Side-chain replacements in a minibinder against exocyst complex component 7

The target was exocyst complex component 7 from Macrostomum lignano.

Target sequence: MEKNKPLSQQRMASEMPGKLSEKDKALIKEKFKSFNEEFQAVHKTQVNYSVPDPELRKDLIRENKAFLLDRYAMFRDKYANVPFTSKKDKYIKFTKDDVERMLDEFFRGV

Starting binder sequence: LSYRLYLLRQLPGRRPIEDYSEEQKEELARLYRERRELARELDRRFPFDPNNPNPPKYPPPDERELLERIDRIDREADR

Backbone model:
């Protein structure tokens, strides 16, 4: 129960105009940089990890998708139209479909 | 494996950045820079060996300590 969350304050925060301070832009950049680096590192290792049981492999991939995809997509979509950088391709590096495809590549083995 | 995906899921945070004061945003930027340095240290110190047929099921204690430091940063950022 969220009894400490004033409704008017939440509504104002979620409806604020797109005018961003430099600290806002820096924070958005840091979150995307961290996701990009960490997800790429995890993907690089997990592509090479062998899970020979095909049913277990499918279950693990499904669980990872359920765990991560919607959370990332909401974050990405929140800032997709926000002008925090002139180099959006550098920071918004992955679409939801990109992340899903990369998760599907997990556990294939070398 | 699952610990690193758990940390990725937490990275977006619970609160929108618009809810923070300018002073809080400055502290958050510092916290996320530290988080990224810890993640790079994880990759350097505990590289995954794809040729290892029997990887440990759970991270060893020193790897777990770094993962827990990252988790603490994420919780502090969402306080």
């Amino acid at each position: 129960m969220e009894k400490n969350k004033p409704l008017s304050q939440q509504r104002m925060a979620s409806e604020m105009p797109g005018k961003l301070s430099e600290k806002d832009k820096a924070l958005i950049k840091e979150k995307f940089k961290s996701f990009n680096e960490e997800f790429q590192a995890v993907h690089k290792t997990q592509v090479n990890y062998s899970v020979p049981d095909p049913e277990l492999r499918k279950d693990l991939i499904r669980e990872n998708k359920a765990f991560l995809l919607d959370r990332y997509a909401m974050f990405r979509d929140k800032y997709a139209n926000v002008p925090f950088t002139s180099k959006k391709d550098k920071y918004i590096k992955f679409t939801k479909d990109d992340v899903e495809r990369m998760l599907d590549e997990f556990f294939r083995g070398v | 494996l699952s610990y690193r995906l758990y940390l990725l899921r937490q990275l977006p945070g619970r609160r929108p950045i618009e809810d923070y004061s300018e002073e809080q945003k400055e502290e958050l930027a510092r916290l996320y820079r530290e988080r990224r340095e810890l993640a790079r240290e994880l990759d350097r110190r505990f590289p995954f060996d794809p040729n290892n047929p029997n990887p440990p099921k759970y991270p060893p204690p020193d790897e777990r300590e770094l993962l827990e430091r990252i988790d603490r940063i994420d919780r502090e950022a969402d306080r």

All structures and binding effects here were computed, and would need confirming by experiment.

The first variant, carrying L1K, L8A and E26R, was predicted to bind less tightly than the starting binder, which therefore remained the template, the design on which new replacements were made. It lost leucines at the binder's N-terminus and in its first helix, and reversed a charge in its second helix. Neither design could be placed on the target with confidence, so contacts could not explain the difference.

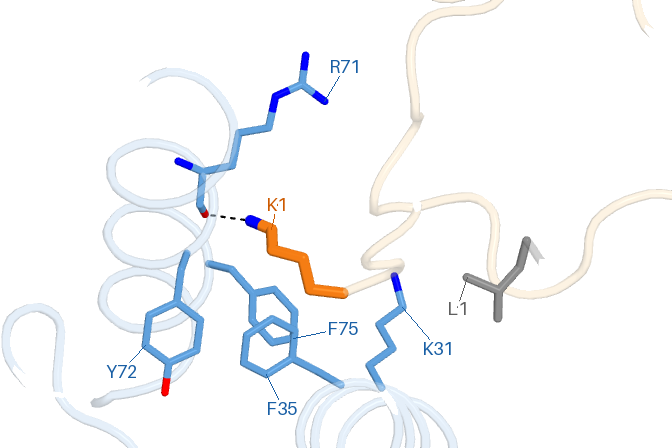
L1K near target Phe35, Arg71 and Tyr72, with the old binder overlaid on the new pose, the old side chain gray, the new one orange and target residues blue. The close-ups each come from a single predicted structure, whose polar contacts are dashed; the text follows the consensus of the predictions, so the two can differ.

With L5A, R35F and R40K present, the binder's modelled hold on the target loosened. The first helix lost hydrophobic bulk, while the second traded one arginine for an aromatic ring and another for lysine, which keeps the charge but offers fewer hydrogen bonds. The binding position stayed uncertain.

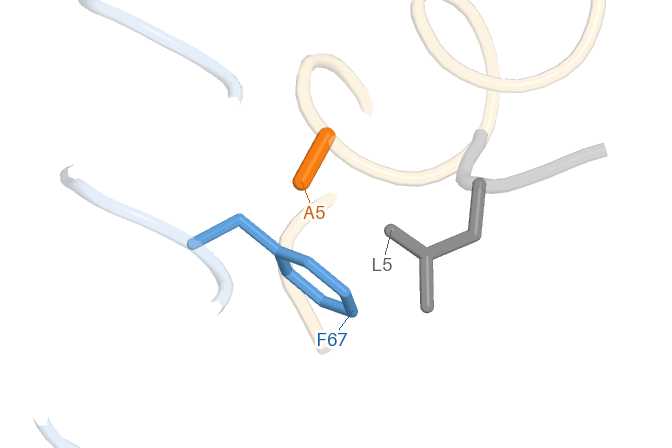
L5A near target Phe67, with the old binder overlaid on the new pose.

Checked in silico, L1E, E22R and F48P looked like a downgrade. They made the N-terminal side chain acidic, reversed a charge in the second helix and put a rigid proline in place of a loop phenylalanine. No dependable interface emerged to show which mattered.

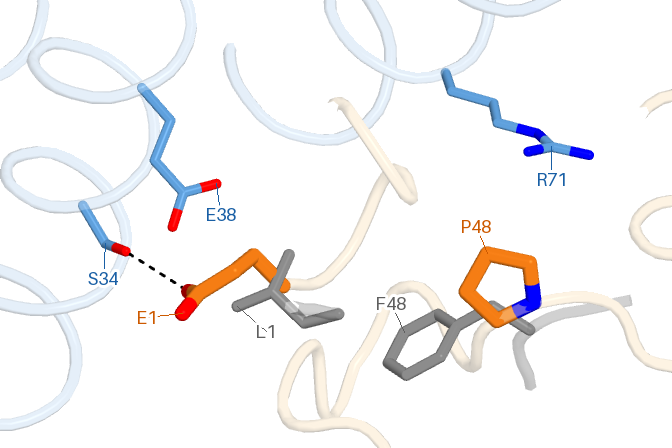
L1E and F48P with target Ser34, Glu38 and Arg71, the old binder overlaid on the new pose.

R35T, A39V and R40Q weakened predicted binding. Together they took two positive charges from the binder's second helix and added threonine and valine, whose branching close to the backbone tends to suit helices poorly. That was a possible cost, though the complex was too uncertain to support a firm explanation.

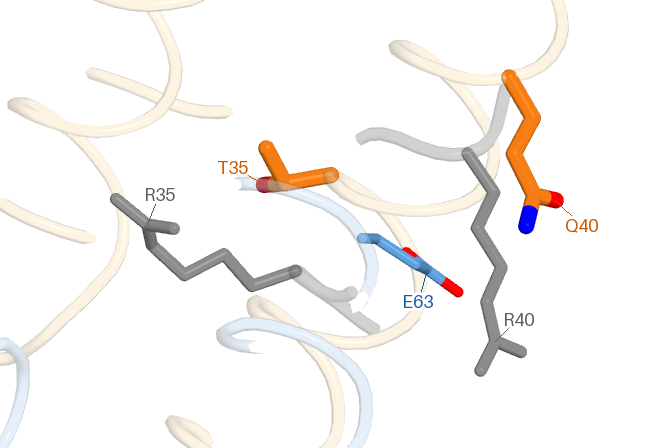
R40Q and R35T with target Glu63, the old binder overlaid on the new pose.

The variant with Y6S, R14E and R36Q was set against the template, and its computed binding was inferior. It removed a ring from the first helix, made the following loop more acidic and neutralized an arginine in the second helix. Its placement on the target was again unresolved.

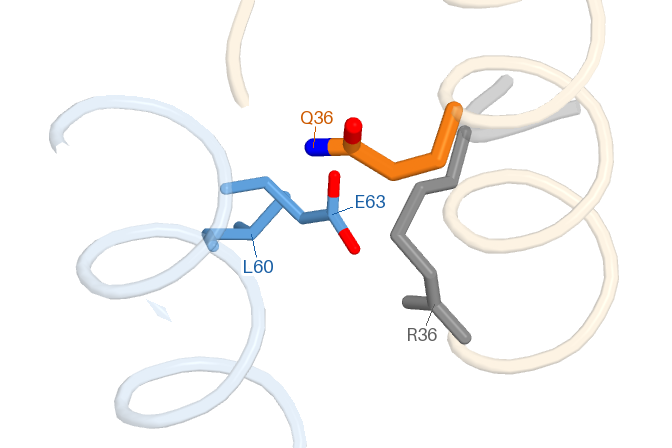
R36Q near target Leu60 and Glu63, with the old binder overlaid on the new pose.

The L11D, R40Y and P55W variant was expected to bind less tightly than the template. Aspartate put a charge where the first helix had been hydrophobic, while large rings entered the second helix and the long loop after it. The added aromatic surface brought no well-defined fit.

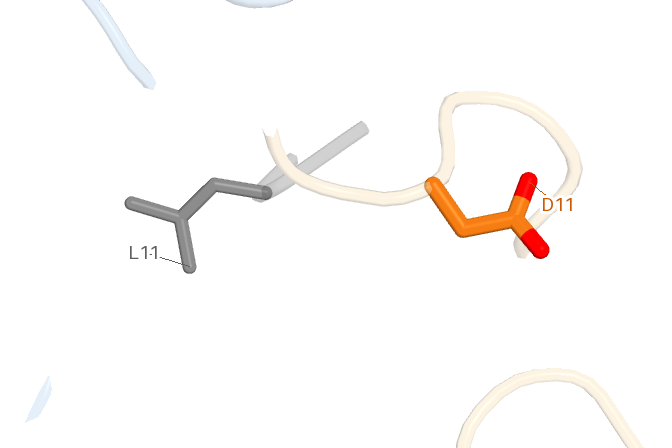
L11D, with the old binder overlaid on the new pose and no target residue close enough to draw.

When P16N, I17Y and E22K were introduced, the predicted hold loosened. The loop between the binder's first two helices lost a proline and exchanged isoleucine for a larger, more polar ring, and a nearby helical position turned positive. There were no trustworthy contacts to compare.

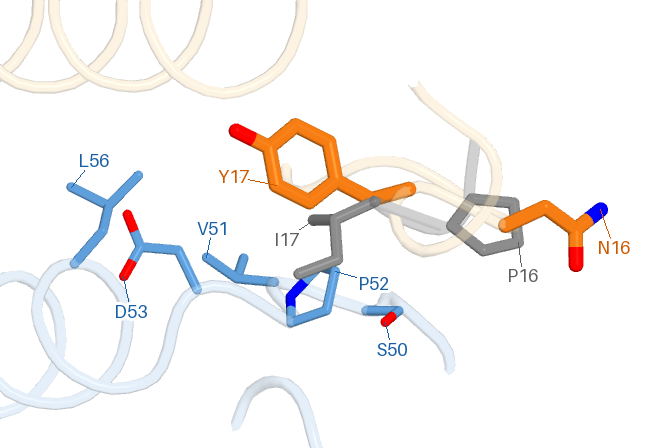
I17Y and P16N near target Val51, Pro52 and Asp53, with the old binder overlaid on the new pose.

K25I, L28F and F48Q came out of the calculation as a downgrade. They made the early part of the second helix more hydrophobic and the long loop more polar, without settling where the binder sat.

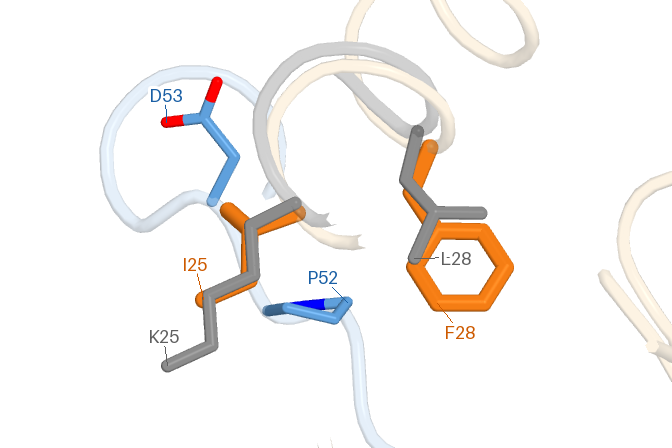
K25I and L28F near target Pro52 and Asp53, with the old binder overlaid on the new pose.

L1Y, Y32E and P50T weakened modelled binding. The N-terminus gained a ring, the second helix lost one in favor of an acid, and the long loop lost a proline's restraint. With the interface undefined, the cause remained open.

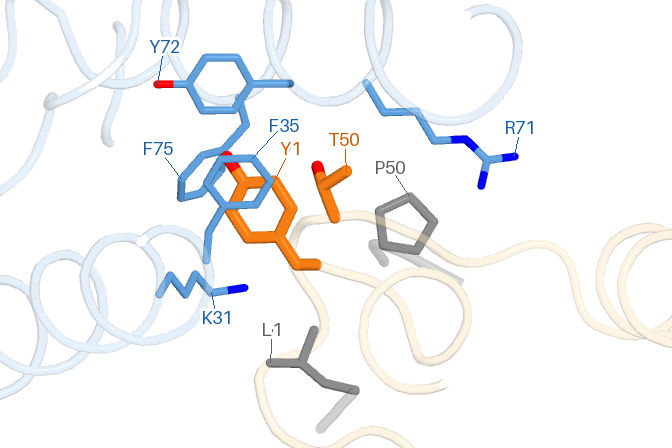
L1Y and P50T with target Phe35, Tyr72 and Phe75, the old binder overlaid on the new pose.

Compared with the template, the variant carrying E18W, K25N and P55V had inferior predicted binding. Charged residues in the connecting loop and second helix became bulky tryptophan and short, neutral asparagine, and valine replaced a proline in the long loop. This variant also lacked a reliable orientation on the target.

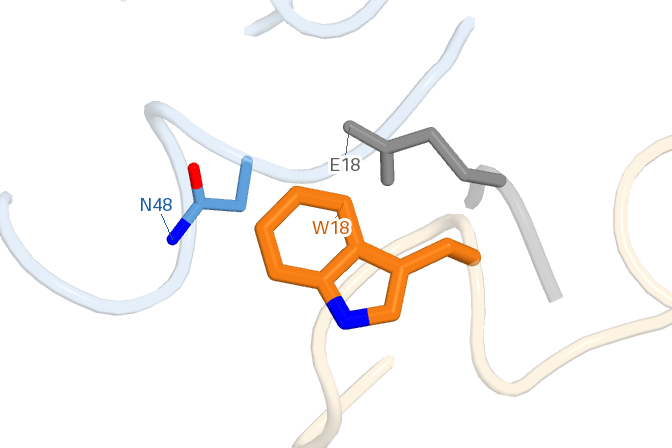
E18W near target Asn48, with the old binder overlaid on the new pose.

The E22Y, R36Y and F48S variant was computed to bind less tightly. Tyrosines displaced two charged residues of the second helix, giving up the chance of salt bridges there, and a loop ring shrank to serine. No credible binding arrangement resulted.

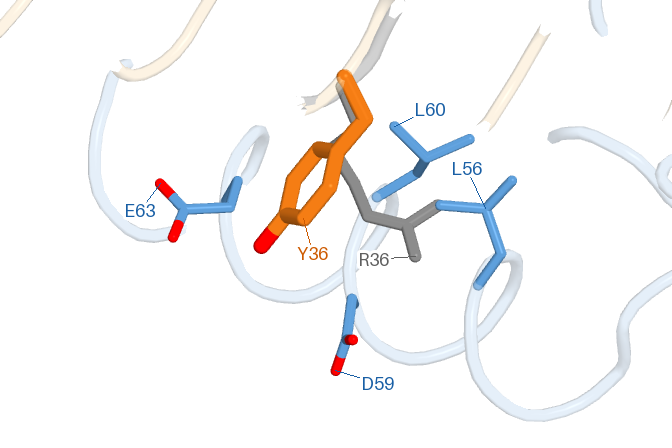
R36Y near target Leu56, Asp59, Leu60 and Glu63, with the old binder overlaid on the new pose.

With L1I, D19V and F48V in place, the expected hold on the target slackened. All three put branched hydrophobic side chains outside the binder's helices, replacing a leucine, an acid and a ring. The model left their partners unclear.

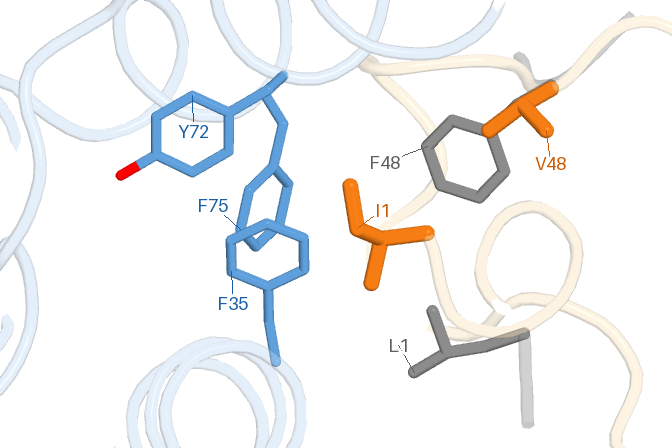
L1I and F48V with target Phe35, Tyr72 and Phe75, the old binder overlaid on the new pose.

Evaluated computationally, D19Y, K25P and F48L looked like a step down. Proline cannot donate a backbone hydrogen bond and may have disturbed the second helix. Its effect could not be separated from the two loop changes, however, and the docking remained ambiguous.

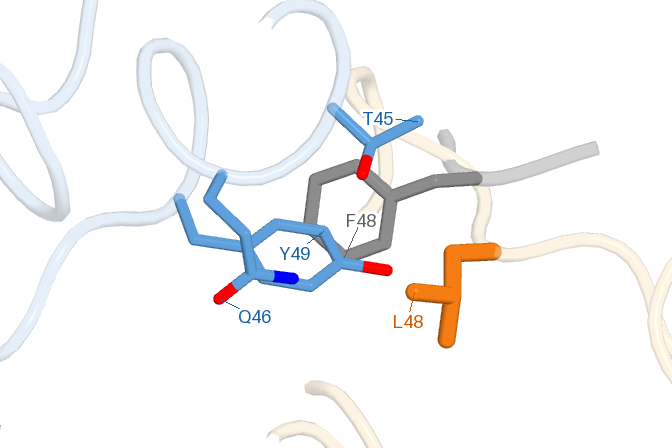
F48L near target Thr45, Gln46 and Tyr49.

E18V, L28I and A39E reduced predicted binding. The connecting loop lost an acid, while the second helix gained one and exchanged leucine for its differently branched isomer. Once more, no convincing interface was available to account for the result.

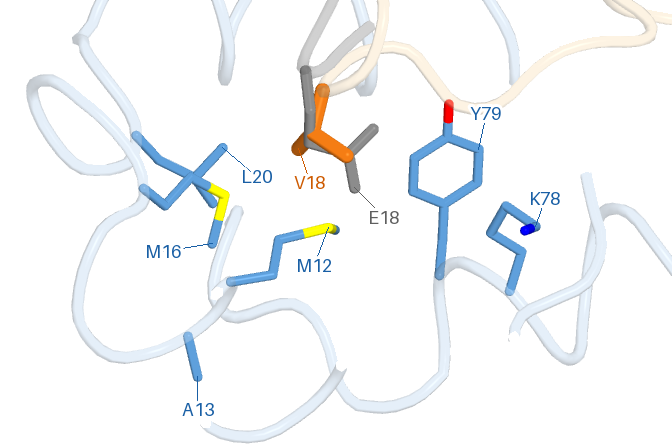
E18V near target Met16, Leu20, Lys78 and Tyr79.

The variant with R9F, L11R and P55S was weighed against the template, still the starting binder, and its modelled binding was inferior. In the first helix, position 9 turned from charged to aromatic and position 11 from hydrophobic to charged, while the long loop lost a proline. The binder's position remained in doubt.

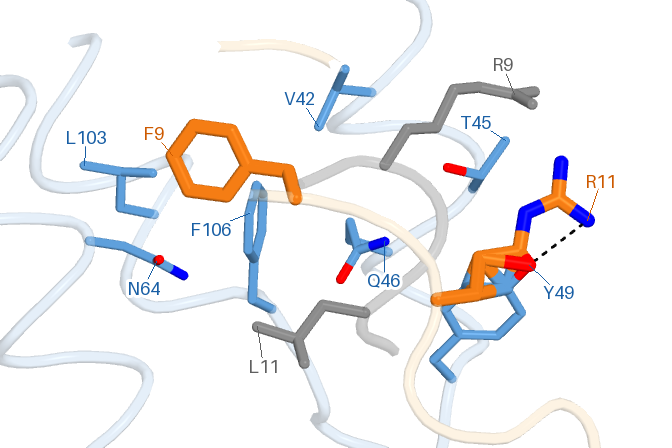
R9F and L11R near target Val42, Tyr49, Leu103 and Phe106, with the old binder overlaid on the new pose.

The R9Y, P12L and F46Y variant was predicted to bind far more tightly and became the new template. Where no contacts could be assigned before, the binder's first helix now had a defined seat. Binder Tyr9 lay against target Phe67 and Arg71, and binder Leu12 nestled among target Phe35, Arg71, Tyr72 and Phe75. Binder Tyr46, in the long loop, made no lasting contact with the target.

Leucine suits such an aromatic patch because it reaches farther than proline and can bury more nonpolar surface, and it is also more comfortable in a helix. Tyrosine can rest against both a phenyl ring and the flat end of an arginine, whereas the original binder Arg9 might have been repelled by target Arg71. These were plausible reasons, but no replacement was tested alone. A ring at position 9 was evidently not enough in every setting, since R9F had fared poorly alongside L11R and P55S.

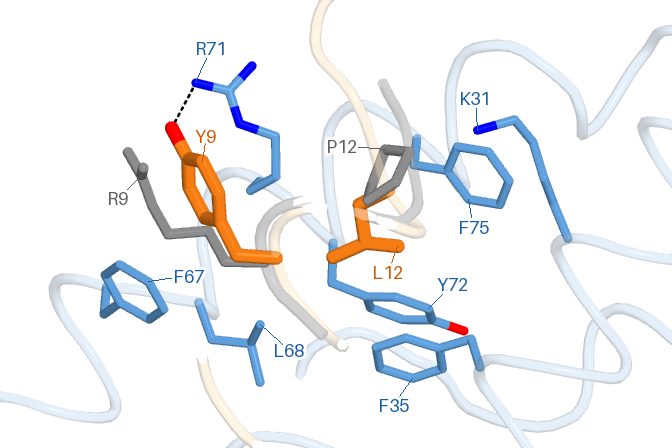
P12L and R9Y with target Phe35, Phe67, Arg71, Tyr72 and Phe75.

With L1M, Y6R and R14I added, the modelled hold tightened, and this variant became the template. In the loop after the first helix, binder Arg14 had pressed against target Arg71, bringing like charges together. Ile14 instead touched target Met74 and formed a backbone hydrogen bond with target Lys78. Meanwhile, binder Met1 lost the steady contact that Leu1 had made with target Phe67, and Arg6 only grazed that ring, as Tyr6 had.

The likeliest reading was that position 14 exchanged repulsion for a compatible hydrophobic contact, although the three changes were not separated. Removing the positive charge was no guarantee, as R14E had been part of a variant with weaker predicted binding on the starting scaffold.

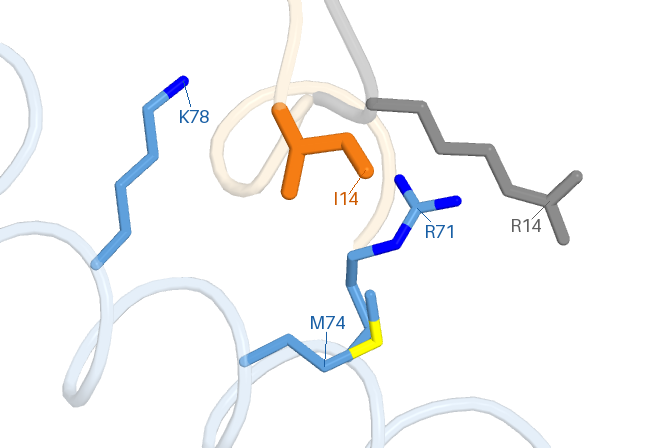
R14I with target Arg71, Met74 and Lys78.

Checked in silico, R4A, I14F and R35I looked like a downgrade, and the template was kept. Binder Arg4, in the first helix, had lain against target Glu38 and Val42, and both it and Arg35, in the second helix, had formed salt bridges with that glutamate. Ala4 merely brushed target Val42, and Ile35 had no persistent partner. Binder Phe14 kept the backbone hydrogen bond to target Lys78 but lost the contact with Met74.

The binder also shifted. Its Glu22 exchanged packing against target Lys23 for a salt bridge, its Arg36 met target Glu38 and its Phe48 reached target Phe107. Its Tyr20 and Lys25 lost their packing against target Leu27 and Asp24, respectively. The new contacts apparently did not compensate for the losses, of which the salt bridges to Glu38 seemed the most important.

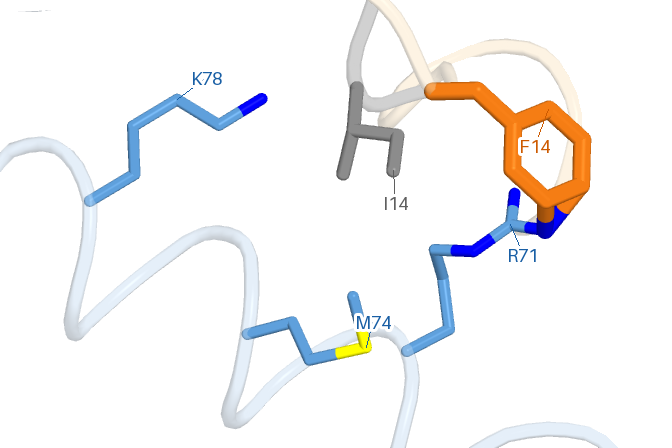
I14F with target Arg71, Met74 and Lys78.

G13P, E26N and A29V weakened predicted binding and were not carried forward. In the binder's second helix, neutral Asn26 still touched target Lys23 but could not keep the salt bridge made by Glu26. Binder Val29 extended the contact of Ala29 with target Leu27 to include Ala26 and Glu30. In the loop, binder Pro13 only skimmed target Lys31, Arg71 and Phe75, just as Gly13 had.

Elsewhere, binder Leu7 gained contact with target Glu38, and binder Leu12 and Ile14 gained a backbone hydrogen bond and packing, respectively, with target Arg71. Against this, target Lys31 lost its hydrogen bond to the backbone of binder Leu11 and its contact with binder Tyr32, and binder Lys25 no longer rested against target Asp24. The lost salt bridge and a stiffer loop may both have outweighed the extra packing.

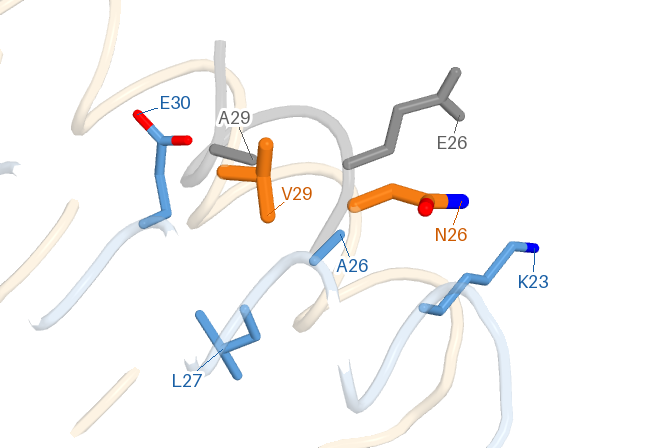
A29V and E26N with target Lys23, Ala26, Leu27 and Glu30.

The best design overall carried R9Y, P12L and F46Y together with L1M, Y6R and R14I. It was predicted to bind far better than the starting binder, through a confidently modelled interface.

Final binder sequence: MSYRLRLLYQLLGIRPIEDYSEEQKEELARLYRERRELARELDRRYPFDPNNPNPPKYPPPDERELLERIDRIDREADR

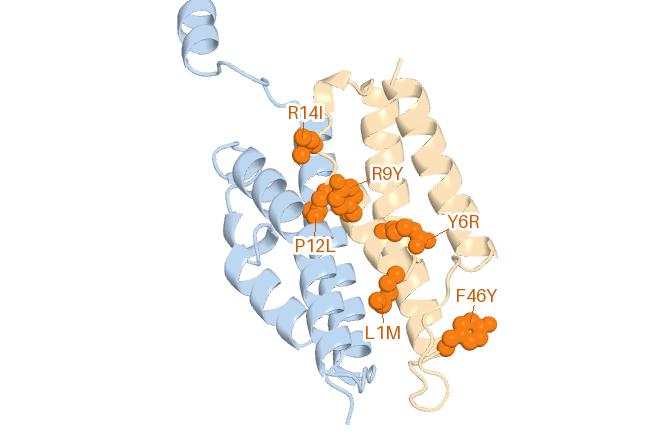
The whole final complex, with the target pale blue, the binder pale orange and side chains that differ from the start shown as orange spheres.

The predictions favored a binder whose first helix covered the target's aromatic patch. Leucines at binder positions 8, 11 and 12 gathered around target Phe35, with Leu8 also reaching Phe39 and Leu68, and Leu12 reaching Tyr72 and Phe75. Binder Tyr9 supplied a ring against target Phe67 and a hydrogen bond to Arg71. In the loop, an aliphatic side chain at position 14 suited target Met74, while the backbone at positions 14 and 15 engaged Lys78.

Around this core, the models favored complementary charges. Binder Arg4 and Arg35 paired with target Glu38, and binder Arg33, Arg36 and Arg40 served target Glu30 and Glu37. Binder Lys25 paired with target Asp24, and binder Glu26 with target Lys23. Binder Tyr20, Leu28, Ala29 and Tyr32 enclosed target Leu27, while binder Phe48, Pro53 and Pro55 covered the stretch from target Thr45 to Tyr49.

Because replacements were always made in groups, the cautions remained inferences. The predictions argued against proline at binder position 12, a positive charge at position 14 beside target Arg71, small or charged substitutes for the core leucines, and giving up the salt bridges to target Glu38 and Lys23.